# Designing a minibinder for an antibiotic biosynthesis monooxygenase

The target is antibiotic biosynthesis monooxygenase from Planosporangium mesophilum.

Target sequence: MTGVTTPTGRDHDLLTIIAALRAKPGKEQQLRQAAEAVVEPTRHEEGCIAYHLHQAIDDPTVFYFYENWAGPEALDAHMKTPHFQNFVATANDLLAGPIDIQRLRRIT

Starting binder sequence: GVNLSSANIKSPEDAYRKIKREALKLLKAIKEGKAEKIQGIIDLAIINAYIILYVPDPEKARELKELWKETFEELEKQ

Predicted starting complex, target first:
Amino acid sequence: MTGVTTPTGRDHDLLTIIAALRAKPGKEQQLRQAAEAVVEPTRHEEGCIAYHLHQAIDDPTVFYFYENWAGPEALDAHMKTPHFQNFVATANDLLAGPIDIQRLRRIT
Amino acid sequence: GVNLSSANIKSPEDAYRKIKREALKLLKAIKEGKAEKIQGIIDLAIINAYIILYVPDPEKARELKELWKETFEELEKQ
């Protein structure tokens, strides 16, 4: 062992998510501001490996979070944070529909 | 809040039952006027994530998403 310690119990149980958000027409800037505000606090979470906000080039209403988590327990912890809960509460009136989440398996 | 934890999910069947229970509990609370709107919104976001993470069967996932939508619509009436 090289001195690098993996988390408990479920070694290499990485969780990769793409979360797609669609703003109501005219609410794009407000949604962007709310989503931006959650990025830095999320990156400080112990189980957060990557957390990046994107806007679609050809559709200003569409945003994506690319997320890597150490595992499902890290995502559980994230959903309990004040910054996650504040984002969800704020975004509810800004979103055209539910957040679309896809799980990904890394192949390489 | 919802009583859901990744550490306590034992199988896809267990996840389905627990998620359905929590969604039905929330829907009942909303219809009875006992649900706080902001907490309900947070609870629904968590329920949605659990459906996507732990319910691979498309028919069961669709059933839960329909229940989720019904619950959301009732909450928005407040």
């Amino acid at each position: 062992m090289t001195g690098v310690t993996t988390p408990t119990g479920r070694d290499h149980d990485l969780l990769t998510i793409i979360a797609a958000l669609r703003a109501k027409p005219g609410k794009e800037q407000q949604l962007r501001q709310a989503a931006e505000a959650v990025v830095e606090p999320t990156r400080h979470e112990e189980g957060c490996i990557a957390y990046h906000l994107h806007q679609a080039i050809d559709d200003p209403t569409v945003f994506y979070f690319y997320e890597n988590w150490a595992g499902p327990e890290a995502l559980d912890a994230h959903m309990k944070t004040p910054h996650f809960q504040n984002f969800v509460a704020t975004a509810n009136d800004l979103l055209a529909g539910p957040i679309d989440i896809q799980r990904l398996r890394r192949i390489t | 809040g919802v009583n859901l934890s990744s550490a306590n999910i034992k199988s896809p069947e267990d996840a389905y039952r627990k998620i359905k229970r929590e969604a039905l509990k929330l829907l009942k609370a909303i219809k009875e006027g006992k649900a706080e709107k902001i907490q309900g919104i947070i609870d629904l976001a968590i329920i949605n994530a659990y459906i996507i993470l732990y319910v691979p069967d498309p028919e069961k996932a669709r059933e839960l998403k329909e229940l989720w939508k019904e619950t959301f619509e009732e909450l928005e009436k407040q």

However plausible they look, all structures and binding effects here are computed, not measured.

## Trial 1: Leu53Trp and Tyr54Ile

The model suggests that the binder replacements Leu53Trp and Tyr54Ile leave affinity far below that of the starting design, the first baseline. In helix 2, Leu53 rests against target Leu15 and Leu75 and hydrogen-bonds through its backbone to target Arg103, while Tyr54 grazes target Pro72. The variant cannot be placed reliably. Tryptophan may be too bulky here, though it is not tested alone.

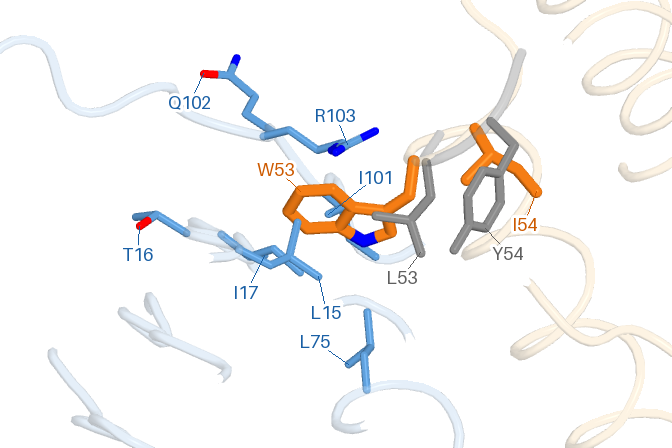
Leu53Trp and Tyr54Ile overlaid on the baseline pose, with old side chains gray, new ones orange and target residues, including Leu15, Leu75 and Arg103, blue. The close-ups each come from a single predicted structure, whose polar contacts are dashed; the discussion ignores those that don't recur across predictions.

## Trial 2: Ile42Tyr and Asn48Phe

With Ile42Tyr and Asn48Phe, predicted binding comes out much weaker than for the baseline. Binder Ile42 lies against target Gln85, and binder Asn48 hydrogen-bonds to the backbone of target Ile99. No dependable complex emerges for the variant. Phenylalanine's side chain cannot make that bond, which may contribute.

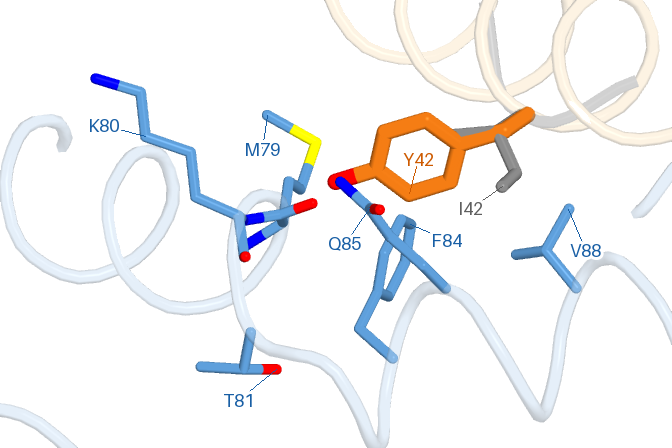
Ile42Tyr overlaid on the baseline pose, near target Phe84, Gln85 and Val88.

## Trial 3: Tyr54Leu and Glu76His

The computed outcome for Tyr54Leu and Glu76His, set against the baseline, is a wash. Binder position 54 gives up only a marginal contact with target Pro72. In helix 3, histidine keeps the hydrogen bond to target Asn92 and removes a negative charge near target Asp93, without evident benefit.

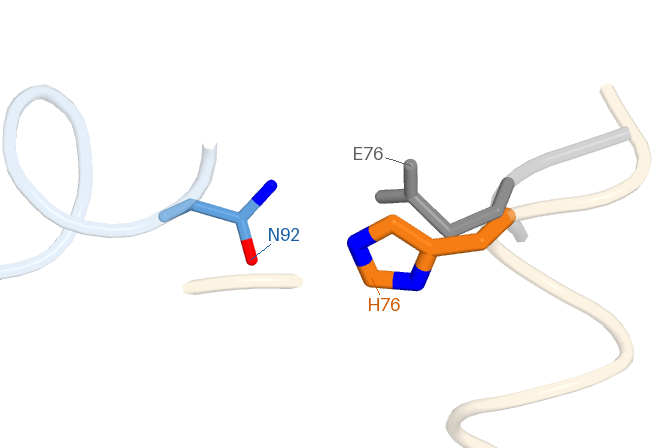
Glu76His beside target Asn92.

## Trial 4: Leu53Lys and Glu76Lys

The model suggests that Leu53Lys and Glu76Lys leave affinity lower than before. Neither lysine holds a lasting contact, so the links from these positions to target Leu15, Leu75, Arg103 and Asn92 disappear, and the binder sits differently. A charged side chain is probably a poor match for the two target leucines.

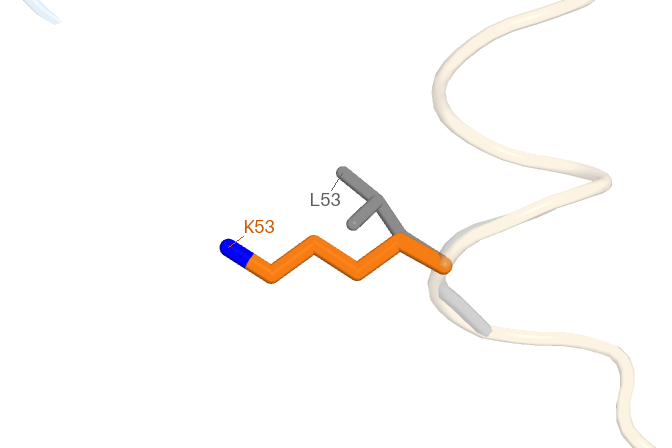
Leu53Lys with the old binder overlaid on the new pose, and no target residue near enough to draw.

## Trial 5: Tyr50Asp

With Tyr50Asp, modelled binding is far weaker than for the baseline. Binder Tyr50 hydrogen-bonds to target Asp76 and leans on target Met79, whereas the variant finds no convincing placement. Aspartate removes the ring and would bring one negative charge toward another, a likely reason for the drop.

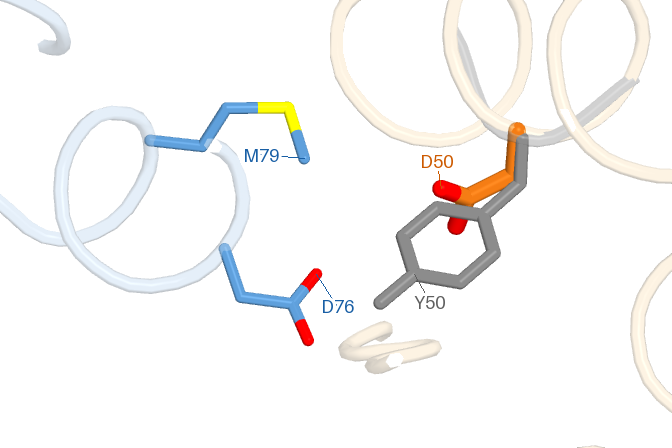
Tyr50Asp overlaid on the baseline pose, with target Asp76 and Met79.

## Trial 6: Ser5Phe and Tyr50Phe

The predicted outcome for Ser5Phe and Tyr50Phe is a large loss relative to the baseline. Binder loop position 5 trades a faint contact with target Asp76 for packing against target Lys80. Binder Phe50 still meets target Met79 but lacks the hydrogen bond to target Asp76, and binder Ile46 loses contact with that methionine. The missing hydroxyl is a plausible cause, although Phe5 may share the blame.

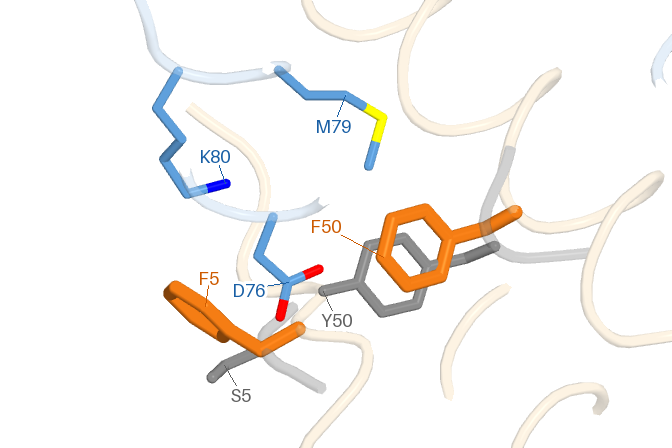
Tyr50Phe and Ser5Phe with target Asp76, Met79 and Lys80.

## Trial 7: Ala45Val and Arg62Lys

The model suggests that Ala45Val and Arg62Lys leave affinity higher than before, and both enter the baseline. Where Ala45 touches target Val88, the larger valine reaches target Phe84. Binder Leu4, Ile38 and Ile42 gain contacts, while binder Ile41 and Glu76 lose some. Position 62 has no stable contact either way, so hydrophobic packing by valine is the likelier explanation, though the pair is never separated.

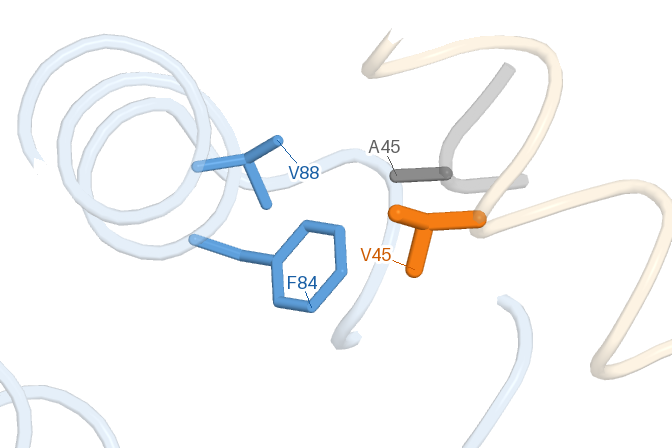
Ala45Val with target Phe84 and Val88.

## Trial 8: Ala7Arg and Tyr54Ala

With Ala7Arg and Tyr54Ala, binding is expected to be much weaker than for the new baseline. Arginine settles against target Glu73, which Ala7 only skims, but Ala54 loses the packing that Tyr54 now makes with target Pro72. Among other shifts, binder Val45 leaves target Phe84 and binder Tyr50 stops packing against target Asp76. These losses may outweigh the new contacts.

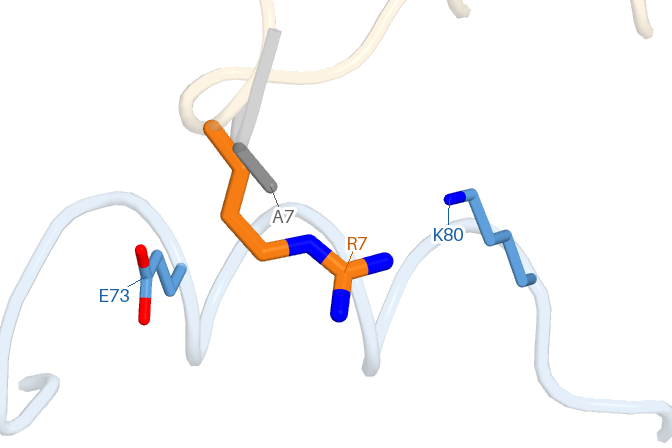
Ala7Arg with target Glu73 and Lys80.

## Trial 9: Leu4Asn and Tyr54Met

The modelled outcome for Leu4Asn and Tyr54Met, compared with the baseline, is a heavy loss. Beforehand, the backbone of binder Leu4 hydrogen-bonds to target Lys80 and Tyr54 rests on target Pro72. The variant's placement is too uncertain for its contacts to explain the result.

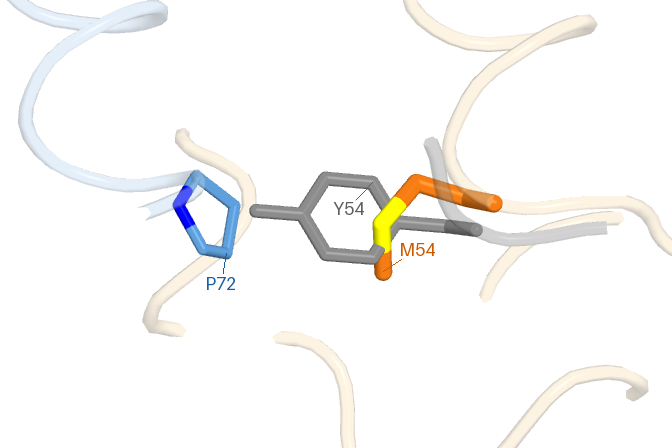
Tyr54Met with target Pro72.

## Trial 10: Ile38Arg and Ala49Phe

The model suggests that Ile38Arg and Ala49Phe raise affinity, and both are carried forward. Ala49 reaches only target Met79, while phenylalanine nestles among target Ile17, Leu75, Met79, Phe84 and Ile101. Arg38 keeps isoleucine's contact with target Ala89 and exchanges packing against target Asn92 for a hydrogen bond to target Asn86. Filling the hydrophobic pocket probably helps, but the new polar contact may too.

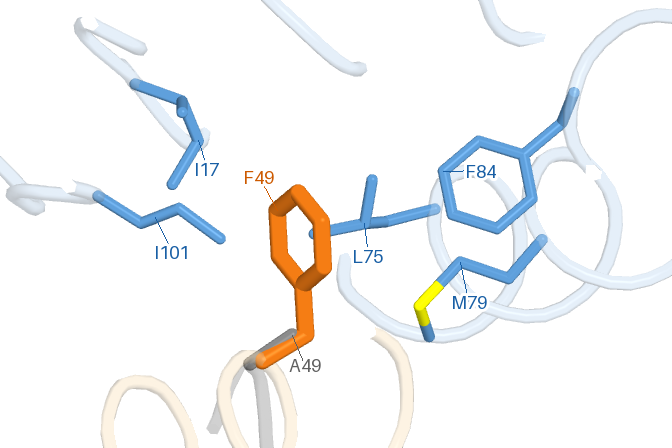
Ala49Phe with target Ile17, Leu75, Met79, Phe84 and Ile101.

## Trial 11: Ile42Arg

With Ile42Arg, computed binding comes out weaker than for the baseline. Arginine retains isoleucine's packing against target Gln85, Val88 and Ala89 and adds hydrogen bonds to that glutamine's side chain and backbone. The contacts do not explain the decline, though stripping water from a charged group can cost more than new bonds repay.

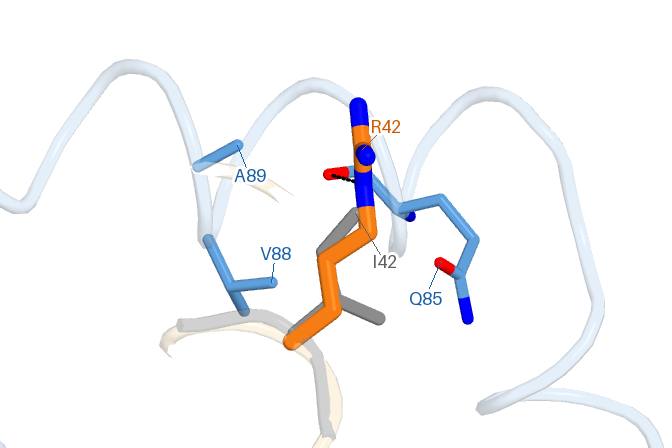
Ile42Arg with target Gln85, Val88 and Ala89.

## Trial 12: Ile52Gly

The predicted outcome for Ile52Gly is a gain over the baseline, and the replacement is kept. Isoleucine presses against target Ile101 and Arg103, which glycine hardly reaches. Some packing is lost elsewhere, but hydrogen bonds appear from binder Ser6 to target Asp76 and from binder Asn48 to the backbone of target Ile99. Removing bulk may let the binder settle into a better position for them.

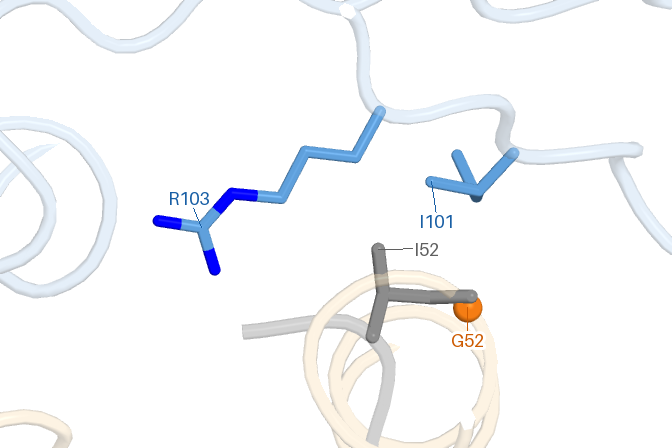
Ile52Gly with target Ile101 and Arg103.

## Trial 13: Ser5Asn and Val55Ile

The model suggests that Ser5Asn and Val55Ile leave affinity about where it was, so the baseline stands. Asparagine, like serine, only brushes target Asp76, and binder position 55 makes no persistent contact in either form.

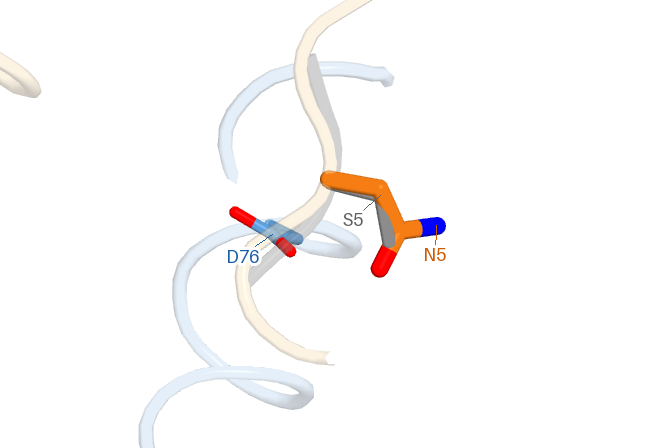
Ser5Asn with target Asp76.

## Trial 14: Leu53Ile

With Leu53Ile, predicted binding is about equal to the baseline, and leucine stays. Isoleucine loses target Leu75 but preserves the packing against target Leu15 and Arg103 and the backbone hydrogen bond to the latter. An aliphatic side chain of the same size seems to serve as well.

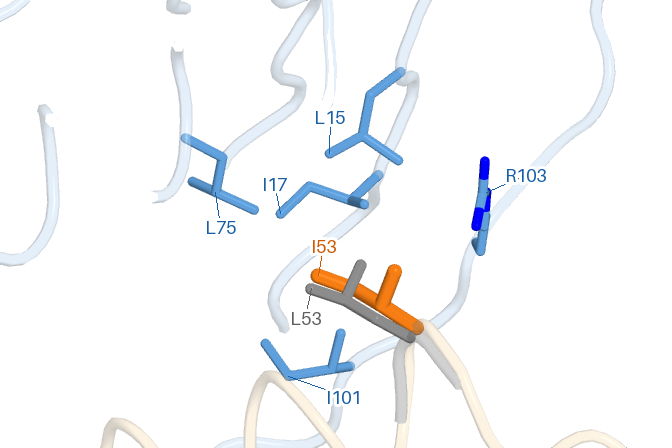
Leu53Ile with target Leu15, Leu75 and Arg103.

## Trial 15: Phe49Met and Leu53Phe

The computed outcome for Phe49Met and Leu53Phe, against the baseline, is a large loss. Met49 touches target Met79, Phe84 and Ile101, just as Phe49 does. Phe53 loses target Leu15 but adds target Ile17, Met79 and Ile101. The contacts give no clear cause; the new shapes may simply fit less well.

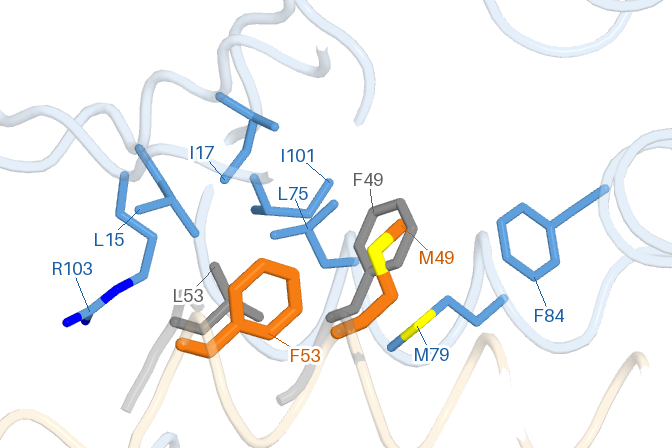
Leu53Phe and Phe49Met with target Leu15, Ile17, Met79, Phe84 and Ile101.

## Trial 16: Phe49Tyr and Leu53Tyr

The model suggests that Phe49Tyr and Leu53Tyr leave affinity far lower than before. Both tyrosines keep the existing contacts, and Tyr53 adds target Ile17, so lost contacts are not the explanation. Burying hydroxyls among nonpolar residues, or crowding at binder position 53, could be responsible.

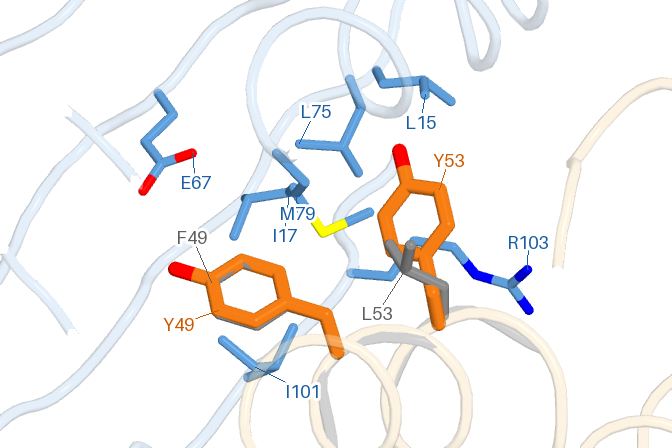
Phe49Tyr and Leu53Tyr with target Leu15, Ile17, Leu75, Met79 and Ile101.

## Trial 17: Ser5Tyr

With Ser5Tyr, modelled binding roughly matches the baseline, which is retained. Serine grazes target Asp76, and the much larger tyrosine makes only glancing contact with it and target Lys80.

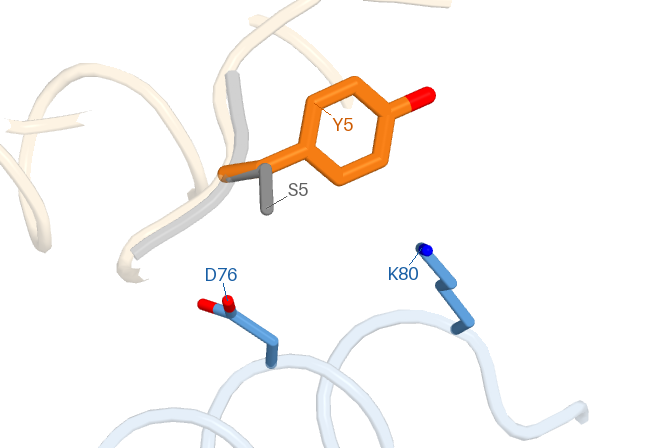
Ser5Tyr with target Asp76 and Lys80.

## Trial 18: Glu76His

The predicted outcome for Glu76His alone is a wash, and the baseline keeps glutamate. Histidine again preserves the hydrogen bond to target Asn92 and removes the like charge near target Asp93, while binder Leu53 loses touch with target Leu15. As in trial 3, any repulsion appears to matter little.

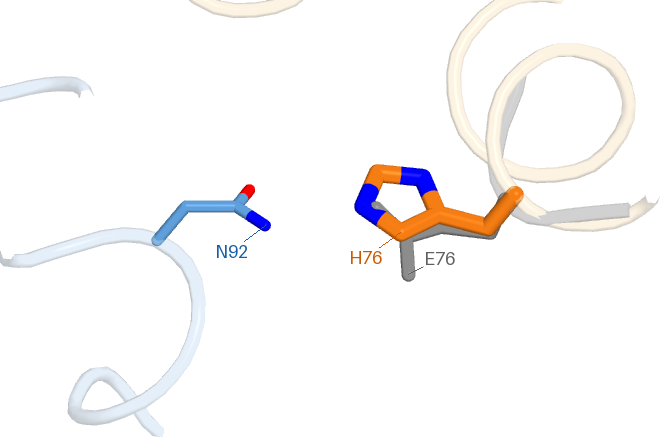
Glu76His with target Asn92.

## The final design

The best design is the one from trial 12, carrying Ile38Arg, Ala45Val, Ala49Phe, Ile52Gly and Arg62Lys. It is predicted to bind far better than the starting design, and its interface is modelled with confidence.

Final binder sequence: GVNLSSANIKSPEDAYRKIKREALKLLKAIKEGKAEKRQGIIDLVIINFYIGLYVPDPEKAKELKELWKETFEELEKQ

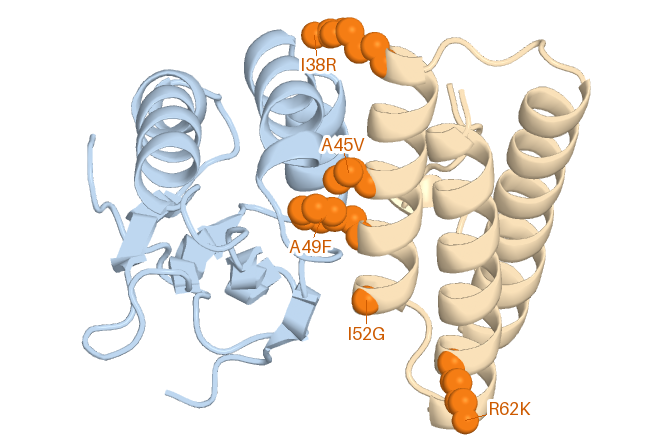
The final complex, with the target pale blue, the binder pale orange and side chains that differ from the start as orange spheres.

## What this target wants from a binder

The predictions favor a hydrophobic face on binder helix 2. They point to phenylalanine at 49 against target Met79, Phe84 and Ile101, valine at 45 near target Val88, and leucine or isoleucine at 53 by target Leu15 and Arg103. Binder Arg38, Ile41, Ile42, Ile46 and Trp68 extend the packing, and glycine does better than isoleucine at 52. The gains involving positions 38, 45 and 49 come from paired replacements, so their separate shares are unknown.

Around this face, the favored design keeps hydrogen bonds from binder Tyr50 and Ser6 to target Asp76, and from binder Asn48 to the backbone of target Ile99. Either glutamate or histidine at binder position 76 serves target Asn92.

The predictions argue against aspartate at binder position 50 and arginine at 42. With less certainty, because other replacements accompany them, they also disfavor phenylalanine at 48 or 50, tyrosine at 42, methionine or tyrosine at 49, and lysine or an aromatic ring at 53.